User: A tyrosine sits beside a pair of leucines on one helix of my target, a DUF1415 domain-containing protein from Pseudomonadota. I have a 66-residue minibinder for the surface around it.

Target sequence: MSDSAQTVIERTQCWIDNIVIGLNLCPFAGSAFKNGSIEYHVSGKHENDIEQHLQQLAERFKQLDSTDSIETSLLIFARHYKNFDDYLDMLYLANQRLDDLNYVGIYQIASFHPSYCFDGVDANDVANFTNRSPYPMLHILREHSVEEAIEHYDDIASVPENNIKRLRKIGLQEMQHRIKTLSGETP

Starting binder: MSREEERRERIRRRLAALPPEIRERLIAEGYEPDSPAFAAQARFLLERKIPGSPLLAYLRFRRFAR

The two are predicted to dock like this:
């Protein structure tokens, strides 16, 4: 039995608040979250193939085009792409759709996955947790918003090292527990 | 500057800063160098090579916009 769309969104919000913001992994996430300007869209039981998923992505681009109050969007796959290699294949096609629709340079797609593994990094390395989310998802960002956020940040170059140091202090077992608690366990 | 000109300028800046490994890989995979399709896949590949920062791939491209 899969989670309801509302449960998926609530767990995602908990992940953003307690892990992404709470561990300061993305210095730009706090304002969008606080302002309520993140769109959450769950791909559910009625979207069952790659073309339907890419159409959902195209709809997210159109929604961002028409609605300035949405700062950024998350397309969340509650039922698909649990295998990381399948997720990467979908991500490749998502970037092709971004180009097909002439959105390269306007939007960009950041990736998050429960089993995310950076290229050349051991799967058990806690550094992977900057991109380990409770569900597979595509994070759709406005290029302009990213540029503005970067311009107002003093030491953006140190963020990756600081994130890894912070995650190593917490450790793999504790990070695994925090993600598992967000993604499945009723209080 | 028009929206299309601004878009093309962002793509050009992104491509100017690519590590040679990523550039060579995408050329070997058959992408037209400096195309928007090339830039989109480059962002994805660069993200995967920078542990600790899900948003910083774009930062590398931008600093060559001067």
């Amino acid at each position: 039995m899969s989670d309801s769309a509302q449960t998926v969104i609530e767990r995602t919000q908990c992940w953003i608040d307690n892990i992404v913001i709470g561990l300061n992994l993305c210095p730009f996430a706090g304002s969008a979250f606080k302002n309520g300007s993140i769109e959450y869209h769950v791909s559910g039981k009625h979207e069952n193939d790659i073309e339907q998923h890419l159409q959902q992505l195209a709809e997210r681009f159109k929604q961002l085009d028409s609605t300035d109050s949405i700062e950024t969007s998350l397309l969340i796959f509650a039922r698909h792409y649990k295998n990381f290699d399948d997720y990467l294949d979908m991500l490749y096609l998502a970037n092709q759709r971004l180009d097909d629709l002439n959105y390269v340079g306007i939007y960009q797609i950041a990736s998050f996955h429960p089993s995310y593994c950076f290229d050349g990094v051991d799967a058990n390395d806690v550094a992977n947790f900057t991109n380990r989310s409770p569900y597979p998802m595509l994070h759709i960002l406005r290029e302009h918003s990213v540029e503005e956020a970067i311009e107002h940040y003093d030491d953006i170059a140190s963020v990756p090292e600081n994130n890894i140091k912070r995650l190593r202090k917490i450790g793999l077992q504790e990070m695994q527990h925090r993600i598992k608690t967000l993604s499945g366990e009723t209080p | 500057m028009s929206r299309e000109e601004e878009r093309r300028e962002r793509i050009r800046r992104r491509l100017a800063a690519l590590p040679p490994e990523i550039r060579e890989r995408l050329i070997a995979e058959g992408y037209e160098p400096d195309s928007p399709a090339f830039a989109a896949q480059a962002r994805f590949l660069l993200e995967r090579k920078i542990p600790g920062s899900p948003l910083l791939a774009y930062l590398r491209f931008r600093r060559f916009a001067r």

How do they fit together?

Expert: The binder's third helix lies across that tyrosine, Y92, and the target's L88 and L91, and reaches a target strand at Q108 to S111. Its first helix presents arginines to the target's V104 loop and to acidic D65, E143 and E147. Its fourth helix meets nonpolar target residues, including I150 and I156.

Every structure here, like every gain, loss or lack of change, is a computed estimate rather than a measurement. Each round makes replacements in the parent, the best design so far.

User: What does F44E+I50Q do?

Expert: The variant is expected to be a stronger binder, and becomes the parent. In helix 3, F44 rests against the target's L88 and L91, whereas glutamate keeps only L91. Loop position 50 grazes the target with either side chain, and the binder's R43 gains contact with target I109. These small shifts do not readily explain the improvement.

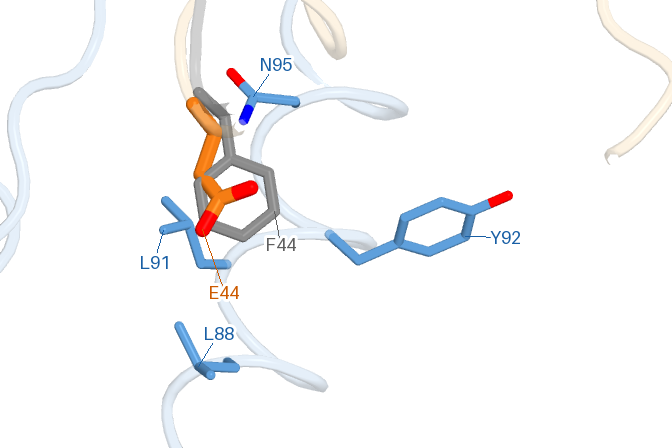
F44E near target L88, L91 and Y92, with the old side chain gray, the new one orange and target residues blue. In every panel, a dashed line is a polar contact in that particular model; the text follows the consensus of the predictions, so the two can differ.

User: What about R14L+R48G?

Expert: That is expected to be a much weaker binder. In the parent, R14 forms a salt bridge with target E143, while R48 lies against target L88 and D119 and hydrogen-bonds to the backbone of C117 and D119. The variant has no reliable placement, so blaming those interactions is an inference.

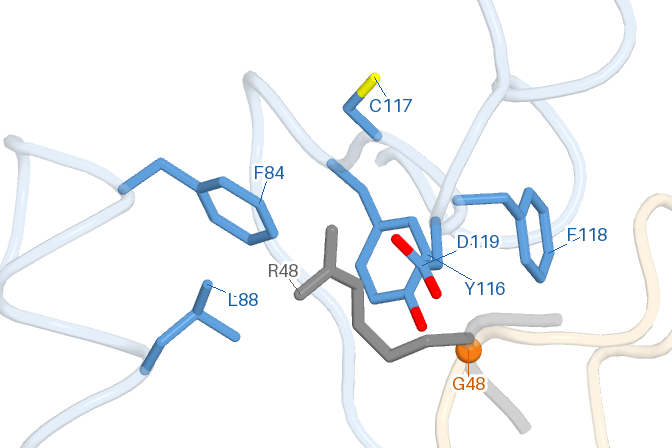
R48G beside target L88, C117 and D119.

User: And A40Y+Q41M, in helix 3?

Expert: A much weaker binder is expected. The parent's A40 sits against target V104, and its Q41 hydrogen-bonds to the backbone of target Y92. No dependable arrangement emerges for the variant. Tyrosine may be too bulky for alanine's space, though this round cannot separate the replacements.

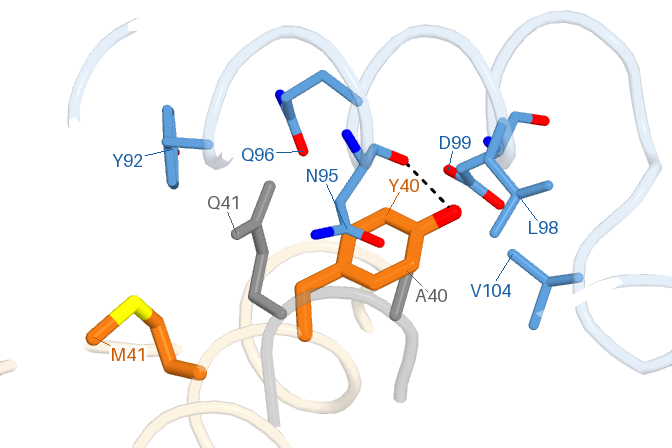
A40Y+Q41M with target Y92, N95 and V104.

User: How does R7E+L56K fare?

Expert: It too is expected to be a far weaker binder. The parent's R7 hydrogen-bonds to the backbone of target V104, and its L56 nestles against target I156 and V159. The new contacts are uncertain, but glutamate's side chain cannot donate that bond, and lysine would bring charge to a greasy patch. Either could hurt.

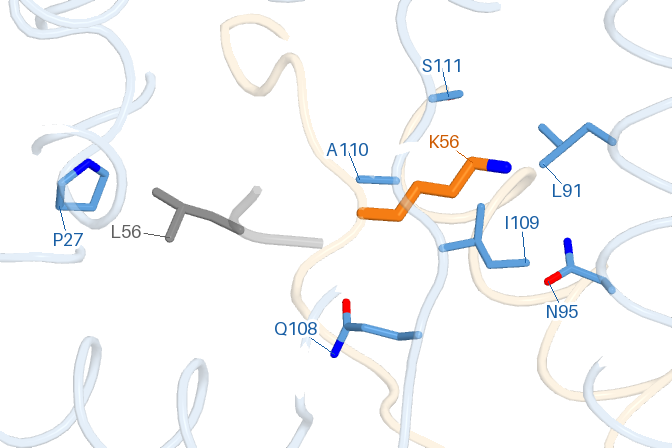
L56K overlaid on the parent's pose, with target residues including L91, Q108 and A110.

User: What happens with A37R+L59A?

Expert: This is expected to be a stronger binder, and both replacements carry forward. Where A37 only touches target D99, arginine reaches target Q96 and forms salt bridges with D99 and D100. In helix 4, A59 keeps target I150 but gives up I156. The binder's Y31 and Q41 also lose their hydrogen bonds to target Y92. The new charge pairing plausibly outweighs these losses, although it is not tested alone.

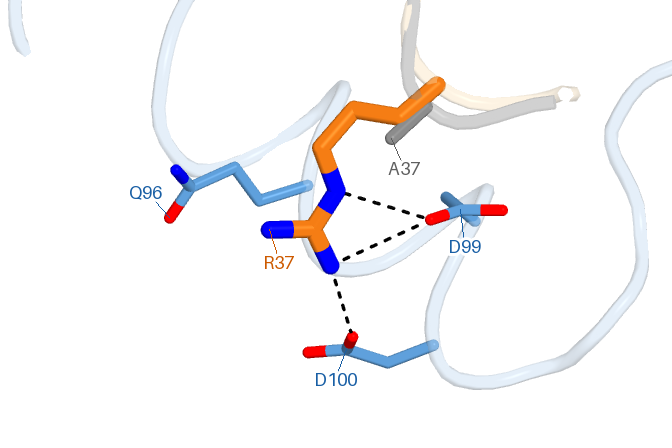
A37R facing target Q96, D99 and D100.

User: How about I11W+P51M?

Expert: The expectation is a much weaker binder. The parent's I11 touches target V104, and its loop residue P51 touches target F118. The variant cannot be positioned with confidence. Tryptophan might crowd the interface, or losing proline might loosen the binder's loop.

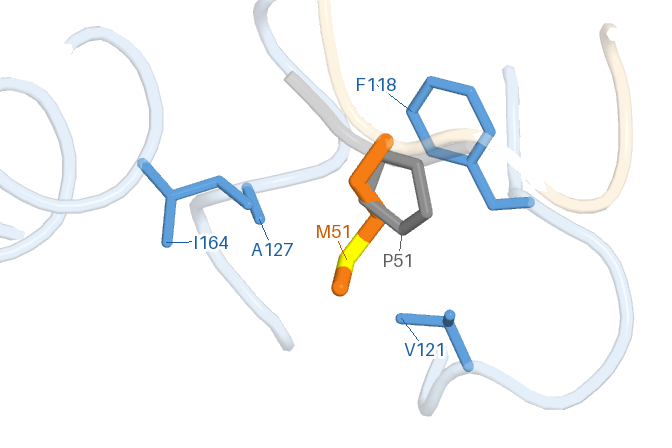
P51M near target F118, V121 and I164.

User: What does R14L+R37A give?

Expert: It is expected to be a weaker binder. L14 loses the salt bridge to target E143, and A37 loses those to D99 and D100, though it still touches D99 and bonds to it through its backbone. Hydrogen bonds to target Y92 return, apparently without compensating. R14L also appears in the steeper drop with R48G, hinting that the glycine is costly there, although the parents differ.

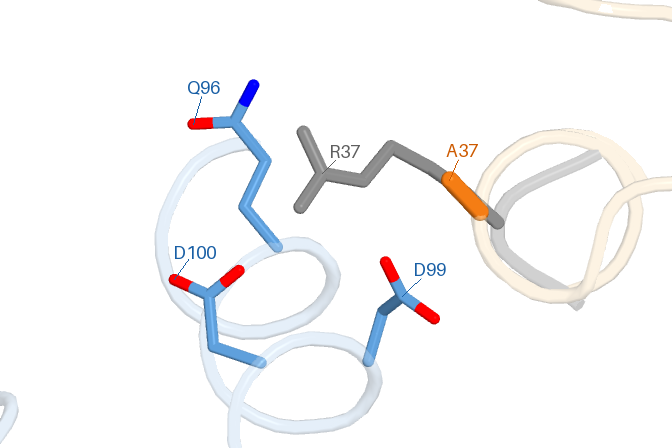
R37A beside target Q96, D99 and D100.

User: And R7I+G52L?

Expert: This pair is expected to make a far weaker binder. In the parent, R7 bonds to the backbone of target V104, and the backbone of G52 bonds to target N163. No trustworthy fit is available for the variant. Isoleucine lacks arginine's donor groups, and leucine may not suit a turn built around glycine.

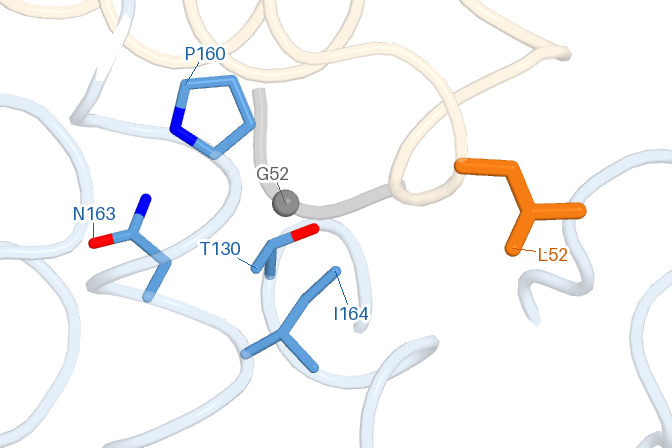
G52L superimposed on the parent's pose, near target T130, P160 and N163.

User: What about I11L+P36A?

Expert: A weaker binder is expected. Both positions still touch target V104, and L11 adds G105, so the contacts do not explain the decline. Proline may help shape the start of the binder's third helix.

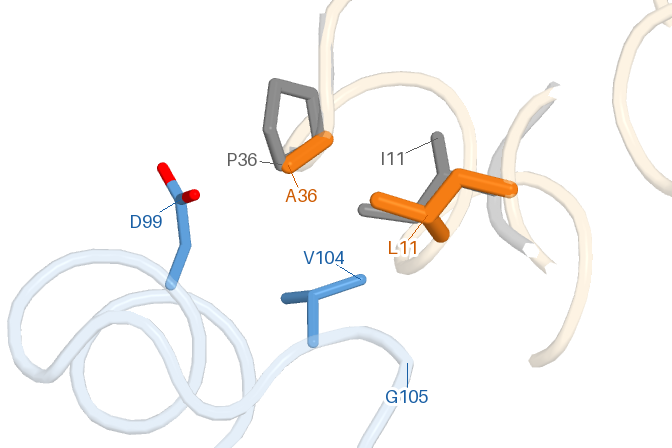
I11L+P36A around target V104 and G105.

User: How does I11V+R43A compare?

Expert: It is expected to be a much weaker binder. V11 still meets target V104, but A43 loses arginine's hydrogen bonds to target Q108 and the backbone of I109. The binder's R7 also loses its bond to target V104, while contacts with Y92 return. Losing the long, polar reach to the target's strand is a likely cause, though valine may contribute.

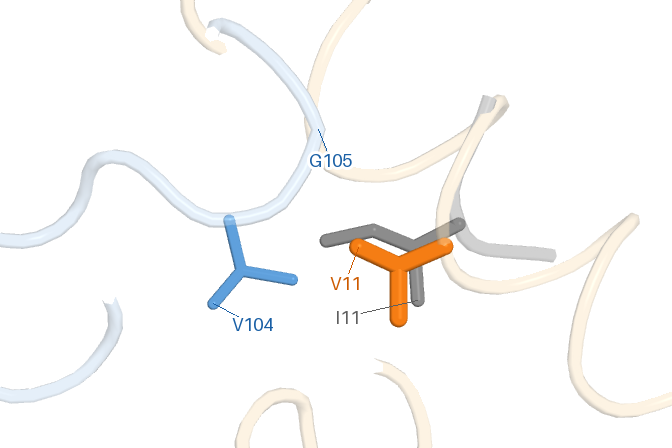
I11V next to target V104 and G105.

User: What comes of R43Y+K49A?

Expert: The result is expected to be a weaker binder. Tyrosine fails to take over arginine's bonds to target Q108 and I109, and A49 drops the salt bridge to target D119. The binder's R48 pairs with D119 instead, which may soften that loss. Size alone seems insufficient at position 43.

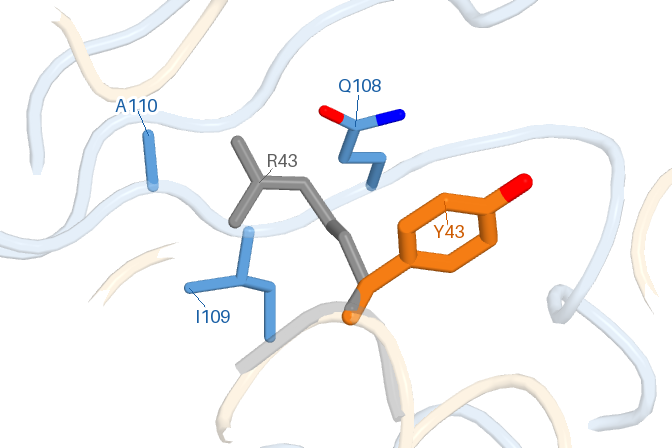
R43Y alongside target Q108, I109 and A110.

User: And R37A+Q41M?

Expert: Again, the expectation is a weaker binder. Methionine settles against target Y92, which this parent's glutamine only brushes, but A37 gives up the salt bridges to target D99 and D100. Both rounds containing R37A decline, suggesting that positive charge suits this acidic patch.

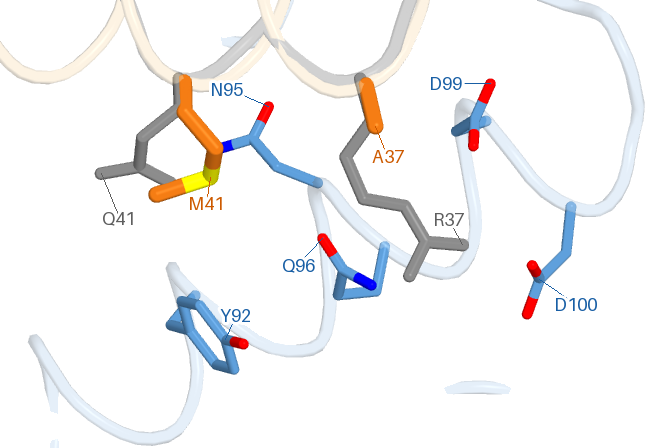
R37A+Q41M with target Y92, D99 and D100.

User: What is the effect of I11W+S53I?

Expert: A far weaker binder is expected. The parent's I11 and S53 touch target V104 and P160 respectively, and the variant's placement is too uncertain to compare. Both pairs containing I11W fall sharply, which fits crowding by tryptophan, but each also alters the loop before the binder's fourth helix.

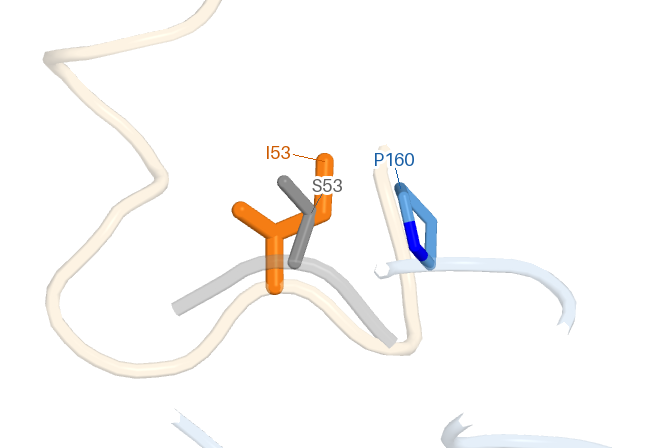
S53I beside target P160.

User: How about A40T+R43S?

Expert: That is expected to be a weaker binder. Position 40 shifts from target V104 to N95, and the short serine loses the bonds to target Q108 and I109. The binder's K49 loses its salt bridge, while its Y31 and Y58 gain contacts. Alanine, tyrosine and serine at 43 all accompany declines, which points to arginine's value.

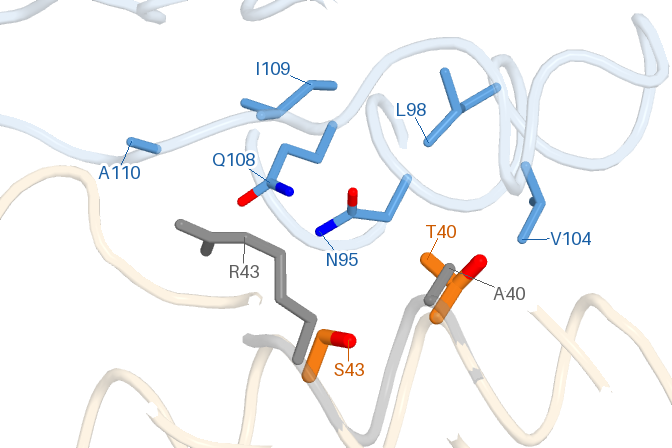
A40T+R43S among target N95, V104, Q108 and I109.

User: What does R3S+I11V do?

Expert: It is expected to yield a weaker binder. S3 loses arginine's salt bridge to target D65 and its contact with I106, while V11 keeps target V104. Regained bonds to target Y92 apparently fall short. The decline is milder than with I11V+R43A on the same parent, suggesting that R43 matters more than R3.

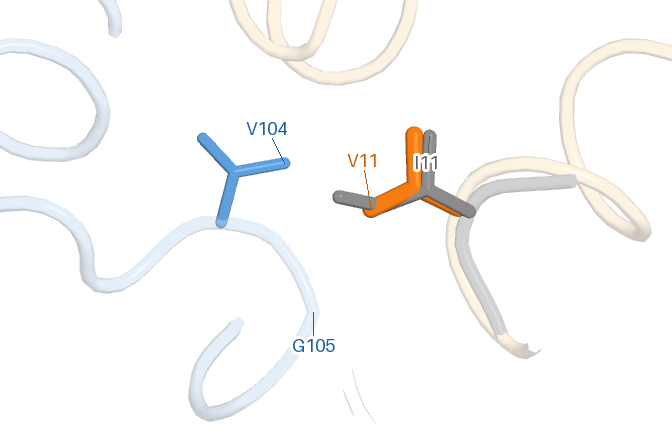
I11V near target V104 and G105.

User: What about Q41M+E44L?

Expert: This is expected to be a stronger binder, and becomes the parent. Where glutamine skims target Y92, methionine lies along Y92, N95 and Q96. Leucine keeps glutamate's contact with target L91 and adds Y92. Together they plausibly cover this helix face better.

Since Q41M also appears in losing pairs, its value may depend on its partner. Nor is greasiness the whole story at 44, as the design improves when phenylalanine gives way to glutamate alongside I50Q.

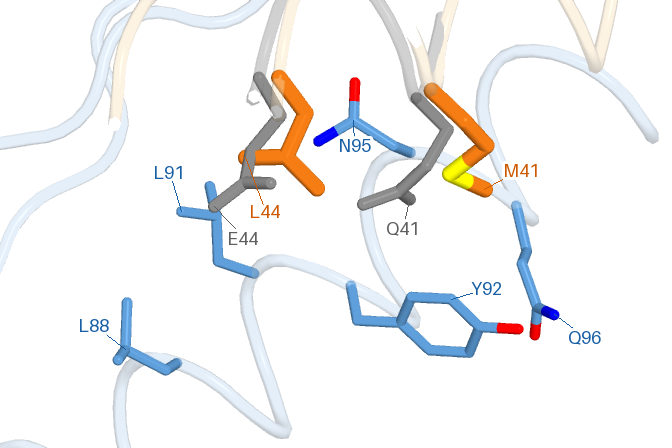
Q41M+E44L against target L91, Y92, N95 and Q96.

User: And E47R+P54A?

Expert: A weaker binder is expected. E47 hydrogen-bonds to both the side chain and backbone of target S111. Arginine bonds instead to target Q108 and I109, while the binder's R43 loses I109 and pairs with target E143. A54 trades target A110 and F112 for T130. The neighboring arginines may be competing for the same stretch of strand.

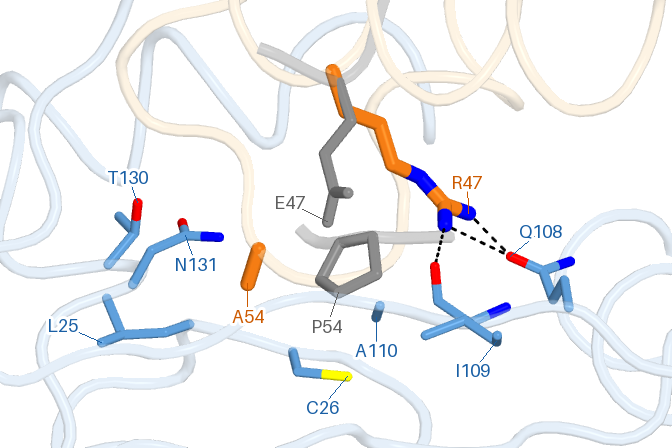
E47R+P54A near target Q108, I109, A110 and T130.

User: How does E47T+Y58N fare?

Expert: It is expected to be a much weaker binder. Threonine loses the bonds to target S111 and only grazes Y116 and F118. N58 gains hydrogen bonds to target Q108 and E143, whereas tyrosine makes only glancing contacts, and the binder's R43 again swaps I109 for E143. Both rounds replacing E47 disturb the bonds to the strand, suggesting that new bonds nearby are poor substitutes.

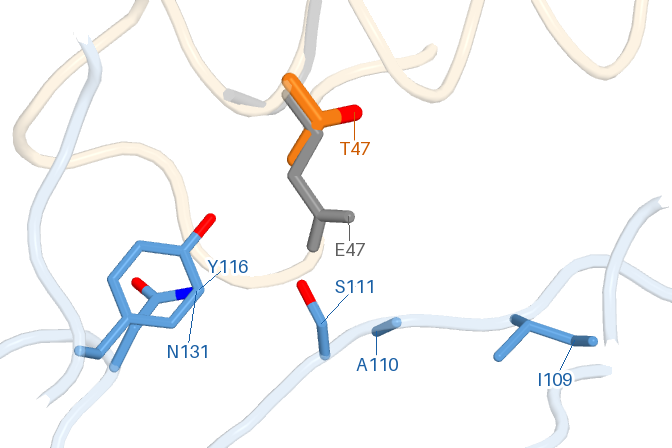
E47T beside target A110, S111 and Y116.

User: Which design comes out best overall?

Expert: The parent produced by Q41M+E44L, which differs from the start by A37R+Q41M+F44L+I50Q+L59A. It is expected to be a much stronger binder than the starting design, and its modelled interface is confident.

Final sequence: MSREEERRERIRRRLAALPPEIRERLIAEGYEPDSPRFAAMARLLLERKQPGSPLLAYARFRRFAR

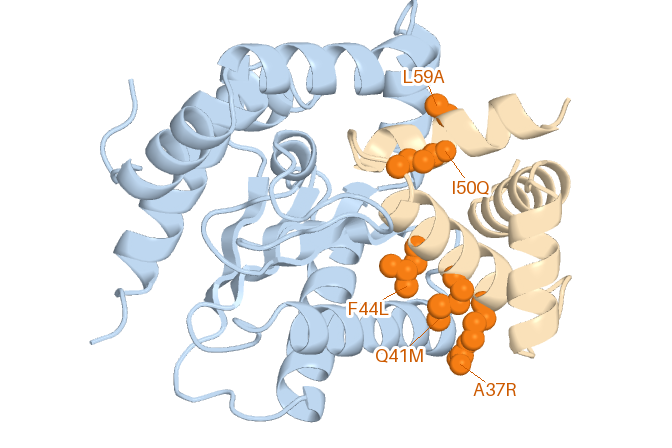
The final complex, with the target pale blue, the binder pale orange and side chains that differ from the start as orange spheres.

User: So what does this target want from a binder?

Expert: The predictions favor an interface centered on the binder's third helix, though paired replacements leave individual roles inferred. They favor arginine at 37 for target D99 and D100, arginine at 43 for target Q108 and I109, and glutamate at 47 for target S111. Methionine at 41 and leucine at 44 together supply nonpolar cover around target Y92, while arginine at 48 holds the target loop around C117.

In helix 1, they favor arginines at 3, 7 and 14, facing the target's acidic side chains and loop backbone. The binder's I11, P36 and small A40 surround target V104, and its L56 suits the nonpolar patch at target I156 and V159.

They disfavor large aromatics at binder positions 11 and 40, removing those arginines or E47, putting lysine at 56, and introducing larger hydrophobic side chains into the binder's loop at 51 to 53.